The target is Immunity protein 27 of a bacterial polymorphic toxin system.

Target sequence: MKLKSEETKLIGNWIFDNEKIITDPVSERINYLIKNYLIKIKTDESGWDILYQDIEDKRYWELIFSQSNLQGGGPPSLLSIDETIAKKKYNILNK

Starting nanobody, numbered sequentially along the chain: DVQLQASGGGSVQAGGSLRLSCVASQNINSKYDMGWYRQVPGSQRERVALIFGDIEIQAGSVEGRFTISRDNAKNSIYLQMNNLKPEDSAVYYCRAEGSKSYWGQGTQVTVSS

Predicted structure:
């Protein structure tokens, strides 16, 4: 559901069962949060990393994909990011 | 196994448009990450677009020009490519992404100046 104050990362994993890709619960939760709860702020210059903000506690979170644009890309991760680092990485000037 | 068939490539003048299609042999519902990659000879494949659930992501180099979409009823994904540039020339591949990946056969896109 909502992100708890003690959570700092959600790491998706791809699960494979008998040649079928099955739902990864963490990846589903990430998708739910970015669709229904978190507010999209900005993408980075590569287009692959996306900054979100939790409206309730104002923490910043970034969506990244392991091995992003290289051969084999990876599952999603949603990671808490420090405000100062987020502003620099995503080129955010004023609040 | 998932079989993927990409099509829609061809030759086009710079500034033109193409629409790539990728059809899967079975249901590729919202559980798969679906993507488009491209490869120039001698280079690694480069991801240009991804659908993760309901989220559509494009590489910064094609932002505003390429749009990925999915039609789950047709087990298909698409890549709309507008304002094409010579550097977009490559073999384009679709991919169903998971711990085991499935790749389509490539479709050639050639953009002449």
């Amino acid at each position: 559901m909502k992100l708890k104050s003690e959570e700092t990362k959600l790491i998706g994993n791809w699960i494979f069962d008998n040649e079928k890709i099955i739902t990864d619960p963490v990846s589903e939760r990430i998708n739910y949060l970015i669709k229904n709860y978190l507010i999209k702020i900005k993408t980075d210059e590569s287009g692959w990393d996306i900054l979100y903000q939790d409206i309730e506690d104002k923490r910043y979170w970034e969506l990244i994909f392991s091995q992003s644009n290289l051969q084999g890309g990876g599952p999603p991760s949603l990671l808490s990011i420090d405000e100062t680092i987020a502003k620099k990485k995503y080129n955010i000037l004023n609040k | 196994d998932v079989q993927l068939q990409a099509s829609g490539g061809g030759s086009v003048q710079a500034g033109g448009s193409l629409r790539l299609s990728c059809v899967a042999s079975q249901n590729i519902n919202s559980k798969y990450d679906m993507g488009w990659y491209r490869q120039v000879p001698g280079s690694q494949r480069e991801r240009v677009a991804l659908i993760f659930g309901d989220i559509e992501i494009q590489a910064g180099s094609v932002e505003g020009r390429f749009t990925i979409s999915r039609d789950n009823a047709k087990n298909s994904i698409y890549l709309q490519m507008n304002n094409l540039k010579p550097e977009d020339s490559a073999v384009y591949y679709c991919r169903a992404e998971g711990s085991k990946s499935y790749w389509g056969q490539g479709t050639q896109v050639t953009v002449s100046s």

Binding was never measured; every structure and effect described here came from a structure prediction model.

## Mutant 1: R95Q

The status of R95Q was a predicted affinity far below that of the baseline, the starting nanobody. Arg95, in the binder's CDR3, had only grazed the target's loop residues Gly72 and Gly73, and with glutamine there the model could not dock the binder reliably. Such faint contacts did not explain so large a loss, although arginine's length or charge may have mattered. The mutation was dropped.

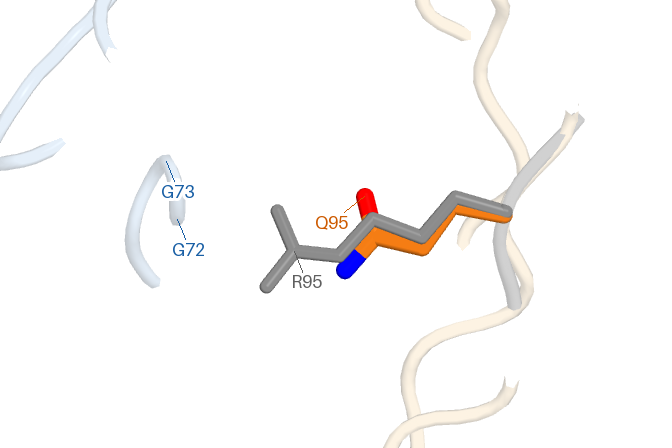
R95Q overlaid on the baseline's pose near target Gly72 and Gly73, with the old side chain gray, the new one orange and target residues blue. Dashes in these pictures mark polar contacts in a single prediction; the text follows the consensus of the predictions, so the two can differ.

## Mutant 2: I57L

I57L, applied to this binder, yielded a predicted affinity about equal to the baseline's. In CDR2, leucine lay against the same hydrophobic target residues as isoleucine had: Trp48, Ile50 and Phe65. Elsewhere, binder Ser99 reached target Phe16, while binder Phe52 lost target Ile30 and Asn31. The patch seemed to accept either isomer, and the baseline stood.

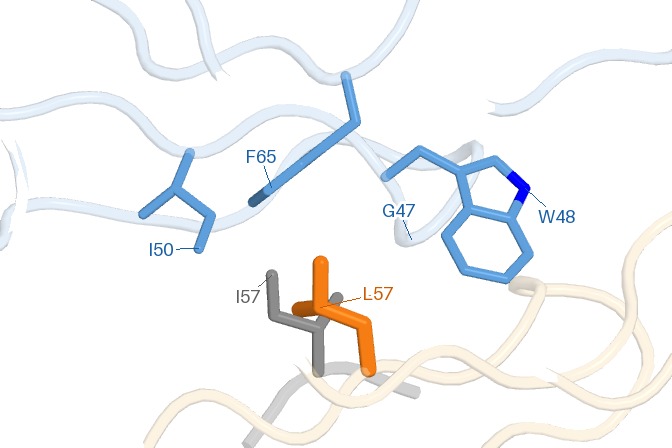
I57L beside target Trp48, Ile50 and Phe65.

## Mutant 3: Y32F+F52W

When Y32F+F52W was put into the binder, predicted affinity fell sharply. Tyr32 in CDR1 had rested on target Ile21. Phe52 in CDR2 had touched target Ile30, Asn31, Ile34, Phe65 and Pro76, with a backbone hydrogen bond to that asparagine. One mutation removed a hydroxyl and the other enlarged a ring, but no trustworthy complex emerged, and neither could be blamed individually. The pair was discarded.

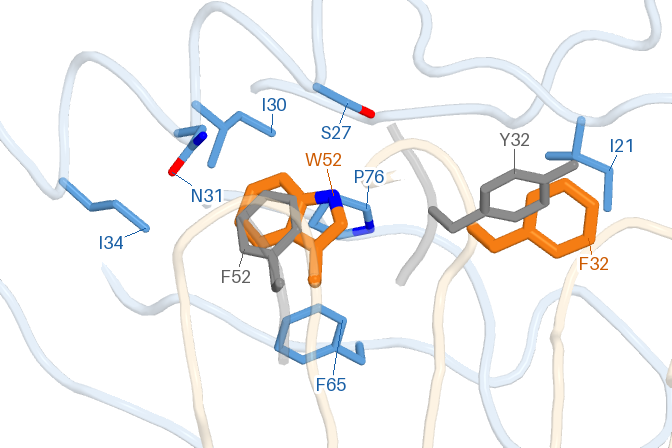
Y32F+F52W with target Ile21, Ile30, Asn31, Ile34, Phe65 and Pro76.

## Mutant 4: I57H

With I57H, the binder was expected to bind less avidly than the baseline. Ile57 had nestled against target Trp48, Ile50 and Phe65, whereas the histidine mutant had no dependable placement. A polar imidazole was probably a poor match for a greasy patch that had accepted leucine. Isoleucine stayed.

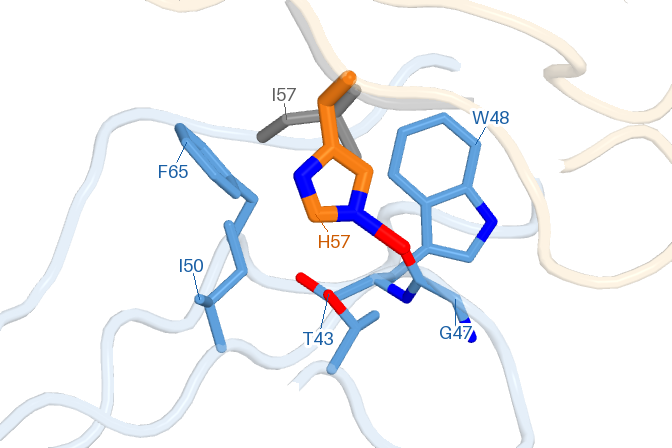
I57H near target Trp48, Ile50 and Phe65.

## Mutant 5: I55Y+K100V

The I55Y+K100V variant was predicted to be a much weaker binder than the baseline. Ile55 in CDR2 had leaned on Ile34 of the target's helix, and Lys100 in CDR3 on target Phe16. The mutant's position on the target was uncertain. Tyrosine may have crowded the helix, or valine may have been too short to replace lysine's long aliphatic stem. Neither was kept.

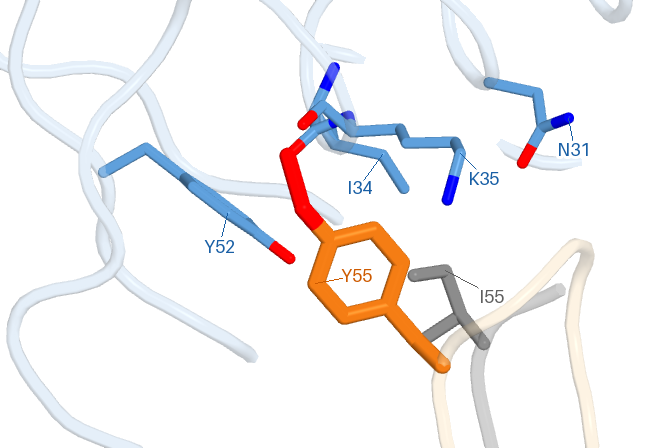
I55Y near target Asn31, Ile34, Lys35 and Tyr52.

## Mutant 6: G98L

The model estimated that G98L diminished binding. Gly98 in CDR3 had skimmed target Trp14 and Ile21, and with leucine there no convincing arrangement was found. Glycine takes little room and permits backbone angles that other residues resist, so leucine may have clashed with the target or distorted the loop. The baseline was unchanged.

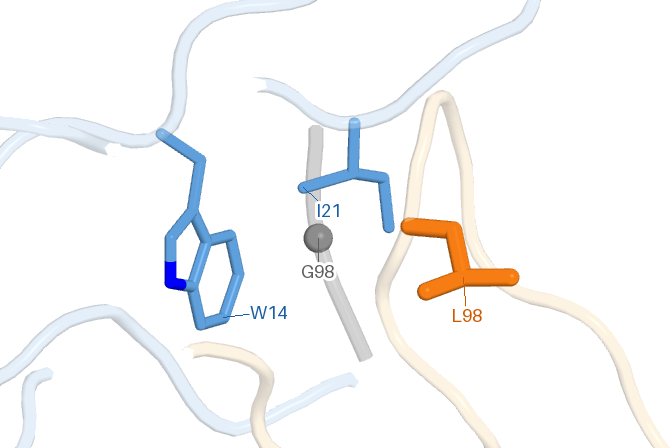
G98L overlaid on the baseline's pose near target Trp14 and Ile21.

## Mutant 7: K31N+F52W+G53F

For K31N+F52W+G53F, predicted affinity improved over the baseline. Binder position 31 stayed at the fringe, near target Thr23. Trp52 kept phenylalanine's packing against target Ile30, Asn31, Phe65 and Pro76 and added Ser27 and Leu63, but gave up Ile34 and the backbone hydrogen bond. Where Gly53 had hardly reached target Asn31, Phe53 covered it along with Thr23, Ser27 and Glu28.

Elsewhere, binder Arg47 engaged target Gln67 and the Phe65 backbone, binder Ser99 met target Phe16, and binder Asp54 stopped packing against target Lys35. Broader aromatic coverage of the helix was a plausible benefit, though no single mutation could be credited. Trp52 had also appeared in mutant 3, so its company evidently mattered. This became the baseline.

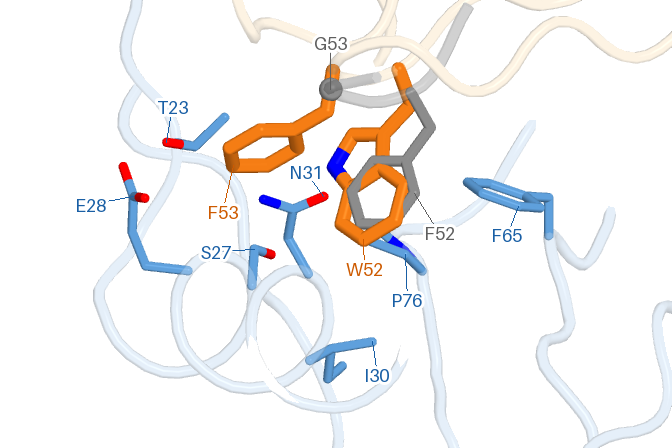
F52W and G53F with target Thr23, Ser27, Glu28, Ile30, Asn31, Phe65 and Pro76.

## Mutant 8: I57L

I57L, applied to the new baseline, yielded a binder predicted to be tighter. Leucine again matched isoleucine's contacts with target Trp48, Ile50 and Phe65, while binder Arg47 lost target Gln67 and binder Trp52 lost target Leu63. These contacts did not account for the gain. Since the same swap had been neutral earlier, leucine's shape perhaps suited the remodelled CDR2 better. It was carried forward.

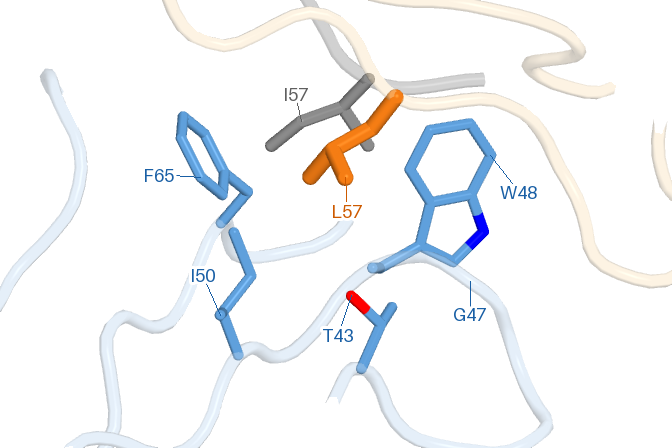
I57L against target Trp48, Ile50 and Phe65.

## Mutant 9: N31S+L50F+W52I

When N31S+L50F+W52I went into the binder, predicted affinity fell. Ser31 traded asparagine's glancing contacts for packing on target Lys20 and a backbone hydrogen bond with Ile21. Binder Phe50 retained leucine's partners, target Trp48 and Phe65. Ile52, however, reached only target Phe65, abandoning Ser27, Ile30, Asn31 and Pro76, and binder Ile55 lost target Phe65.

New hydrogen bonds from binder Tyr37 and Arg47 to the target backbone at Gln71 and Gly72 did not compensate. Losing the large ring at position 52 was the likeliest cause, though it was not tested alone. The set was rejected.

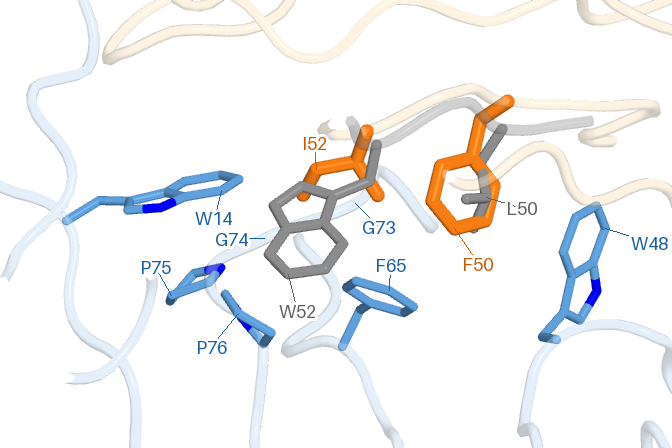
L50F and W52I near target Trp48, Phe65 and Pro76.

## Mutant 10: Q58V

With Q58V, the binder was expected to bind much as before. Glutamine and valine alike only brushed the target loop formed by Ser46, Gly47 and Trp48. This CDR2 side chain apparently had too little contact for its polarity to matter, and the baseline stood.

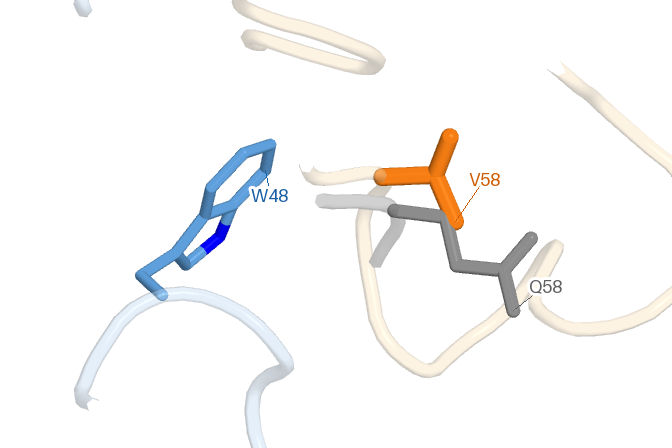
Q58V beside target Trp48.

## Mutant 11: N31E

The N31E variant was about level with the baseline in predicted binding. Binder Asn31 had hovered near target Trp14, Ile21 to Asp24, and Ser27. Glutamate settled against Thr23 and Asp24 and hydrogen-bonded to the latter's backbone, but also brought its negative charge close to target Glu28. Repulsion may have cancelled the benefit, or this edge position may simply have contributed little. Asparagine stayed.

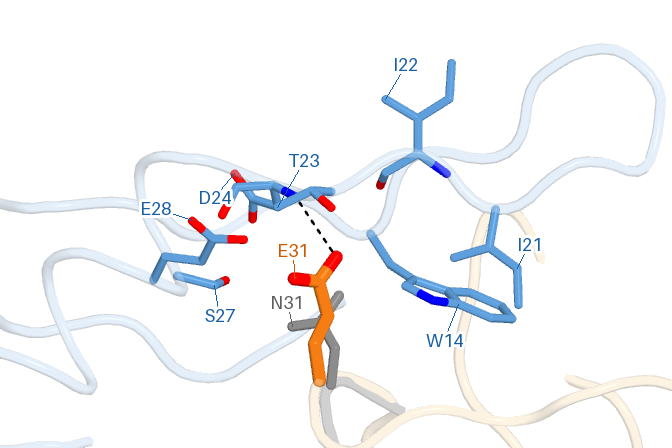
N31E near target Thr23, Asp24 and Glu28.

## Mutant 12: L50Y+S101G

The model estimated that L50Y+S101G left binding essentially unchanged. Binder Tyr50 kept leucine's contacts with target Trp48 and Phe65 and extended to Gly73, while Gly101 lost serine's faint touch on target Gly72. In CDR1, Asn29 engaged target Ile21 and Ile22, and Tyr32 met target Trp14; binder Ser99 left target Phe16. Position 50 appeared to have room for a ring, but the extra contacts brought no net gain. Neither mutation was adopted.

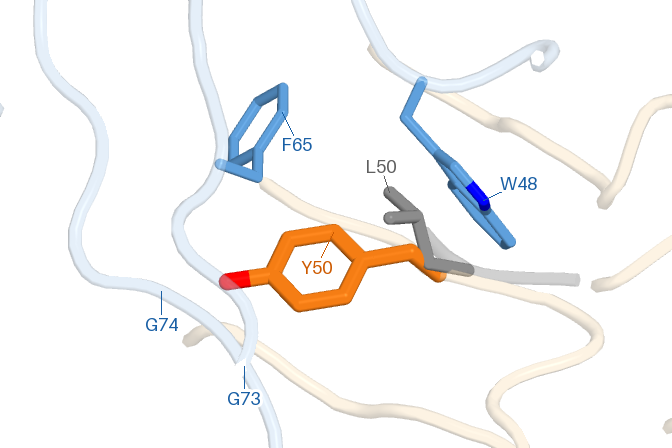
L50Y with target Trp48, Phe65, Gly73 and Gly74.

## Mutant 13: N31K+Y32F

Under N31K+Y32F, predicted affinity was retained at about the baseline level. Lys31 replaced asparagine's loose contacts with a salt bridge to target Glu28, while Phe32 only grazed target Trp14 and Ile21, where tyrosine had sat firmly on Ile21. Salt bridges at an interface's edge often add little because water competes for both charges, which may have applied here. The baseline remained.

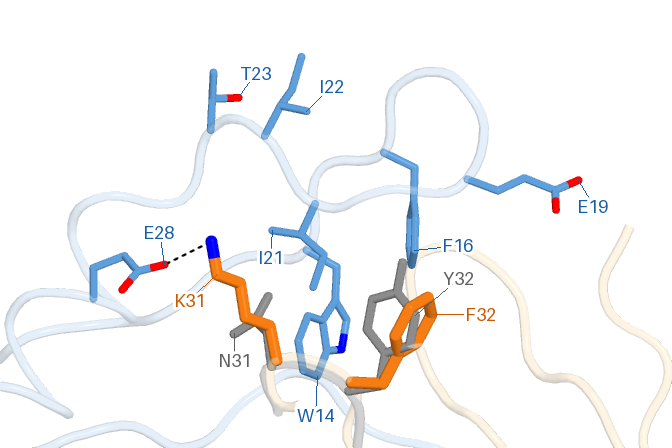
N31K+Y32F near target Trp14, Ile21 and Glu28.

## Mutant 14: D33I

D33I, applied to this binder, yielded tighter predicted binding. Asp33 in CDR1 had lain against target Trp14; isoleucine kept that contact and also reached Phe65 and Pro76. Burying a carboxylate among nonpolar rings is costly because it must shed water, so a hydrophobic side chain probably both relieved that cost and filled the space better. Binder Asn29 also gained a hydrogen bond to the target's Ile21 backbone, while binder Trp52 lost target Ser27. This single mutation joined the baseline.

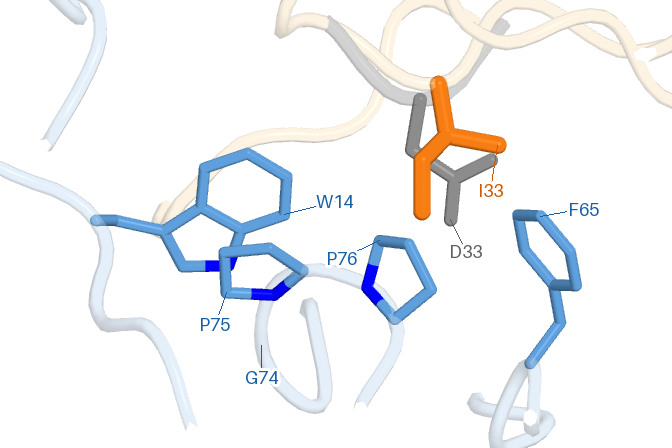
D33I among target Trp14, Phe65 and Pro76.

## Mutant 15: N31K

When N31K was put into the binder by itself, predicted affinity held. Lysine rested on target Thr23, as asparagine did in this baseline, and binder Asn29 lost its hydrogen bond to target Ile21. With neutral, acidic and basic residues performing similarly, binder position 31 looked indifferent to charge. The mutation was not kept.

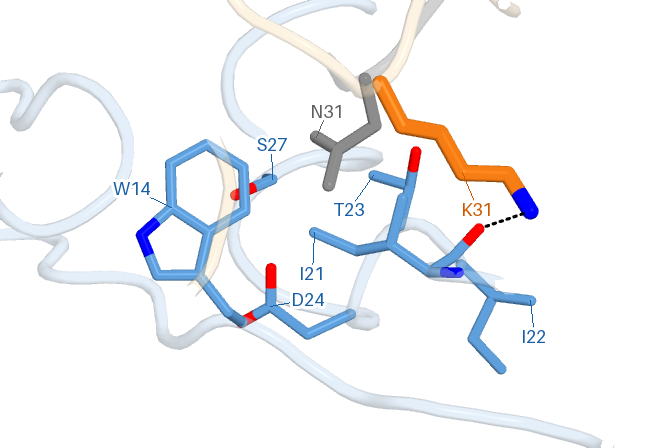
N31K near target Ile21, Thr23 and Ser27.

## Mutant 16: Q58V+S101V

With Q58V+S101V, the binder was expected to bind more avidly. Both valines remained as peripheral as the residues they replaced, Val58 near target Ser46 to Trp48 and Val101 near target Leu70 and Gly72. The changes lay elsewhere: binder Glu97 gained hydrogen bonds to target Trp14 and the Gly74 backbone, binder Trp52 regained target Ser27, and binder Asn29 lost its bond to target Ile21.

Valine favors extended backbone conformations and may have steadied CDR3. Q58V had been neutral alone, which hinted at Val101, but that was on an earlier baseline and S101V was never isolated. Both were carried forward.

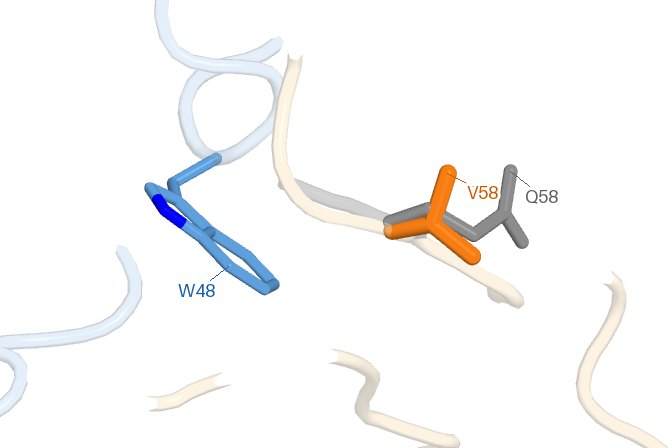
Q58V next to target Trp48.

## Mutant 17: L50I+I55L+G98S

The L50I+I55L+G98S variant was predicted to be a weaker binder than the baseline. Binder Ile50 still touched target Trp48 and Phe65. Leu55 kept target Ile50 and Phe65 but lost isoleucine's contact with Ile34. Ser98 preserved glycine's backbone hydrogen bond to target Trp14 and packed against that residue, as did binder Ser99.

Binder Arg95 gained a hydrogen bond to the target's Gln71 backbone, but binder Glu97 lost its bond to target Trp14, and binder Ile33 lost target Pro76. Small changes of shape had perhaps unsettled a close fit, with no clear single culprit. All were dropped.

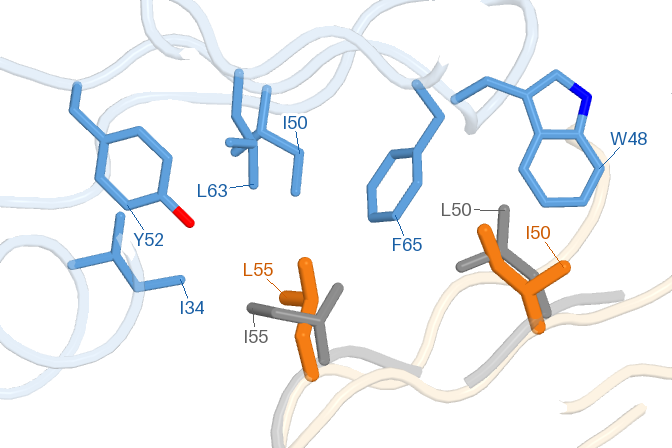
L50I and I55L near target Ile34, Trp48, Ile50 and Phe65.

## Mutant 18: N31K+Y32F+F53G

The model estimated that N31K+Y32F+F53G diminished binding. Lys31 lost asparagine's packing on target Thr23 and its hydrogen bond to Ser27, while Phe32 stayed on target Ile21. Gly53 made no lasting contact where phenylalanine had covered target Asn31. Binder Ile55 picked up target Leu63, and binder Ile33 lost target Pro76. Because N31K+Y32F had been neutral on an earlier baseline, removal of the Phe53 ring was the most probable cause. The baseline stood.

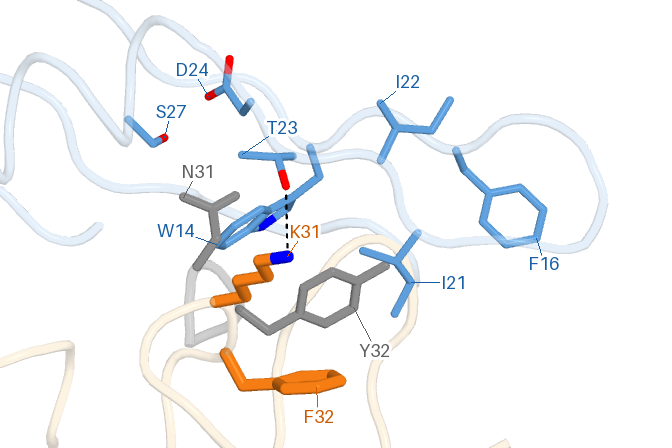
N31K and Y32F near target Ile21, Thr23 and Ser27.

## Mutant 19: Y32L

For Y32L, predicted affinity stayed close to the baseline's. Leucine sat against target Ile21 just as tyrosine had, suggesting that this contact needed nonpolar surface more than a ring or a hydroxyl. Tyrosine was retained.

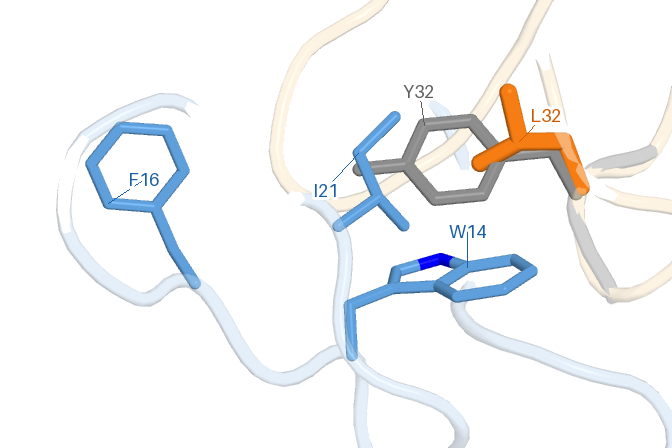
Y32L near target Trp14, Phe16 and Ile21.

## What the predictions favored

The best design was mutant 16, which carried K31N+D33I+F52W+G53F+I57L+Q58V+S101V. Its modelled interface was confident, and it was predicted to bind far better than the starting nanobody.

Final sequence: DVQLQASGGGSVQAGGSLRLSCVASQNINSNYIMGWYRQVPGSQRERVALIWFDIELVAGSVEGRFTISRDNAKNSIYLQMNNLKPEDSAVYYCRAEGSKVYWGQGTQVTVSS

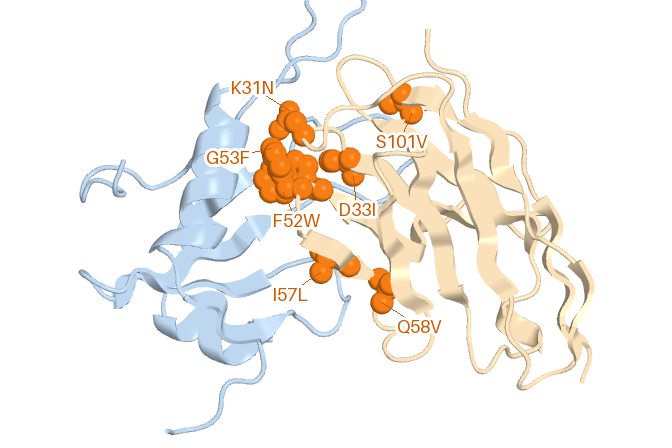
The final complex, with the target pale blue, the binder pale orange and the side chains that differ from the start shown as orange spheres.

The predictions favored a hydrophobic surface centered on target Phe65. Binder Leu50, Ile55 and Leu57 surrounded it and between them covered target Ile34, Trp48 and Ile50, while binder Ile33 bridged it to target Trp14 and Pro76. Aliphatic side chains suited these positions, although position 50 also tolerated tyrosine in one pairing. Against the target helix around Ile30 and Asn31, the best designs placed large aromatics, Trp52 and Phe53.

Polar contacts bordered this core. Binder Asp54 paired with target Lys35, binder Gly60 hydrogen-bonded to the target's Ser46 backbone, and binder Glu97 and Gly98 held target Trp14, with Glu97 also bonding to the backbone of target Gly73 and Gly74. Binder positions 31, 32 and 58 were permissive, and valines at 58 and 101 helped as a pair.

The predictions argued against aspartate at binder position 33, histidine at 57, leucine at 98 and glutamine in place of Arg95. Less certainly, since these changes came in combinations, they also disfavored shrinking residues 52 or 53 and replacing Ile55.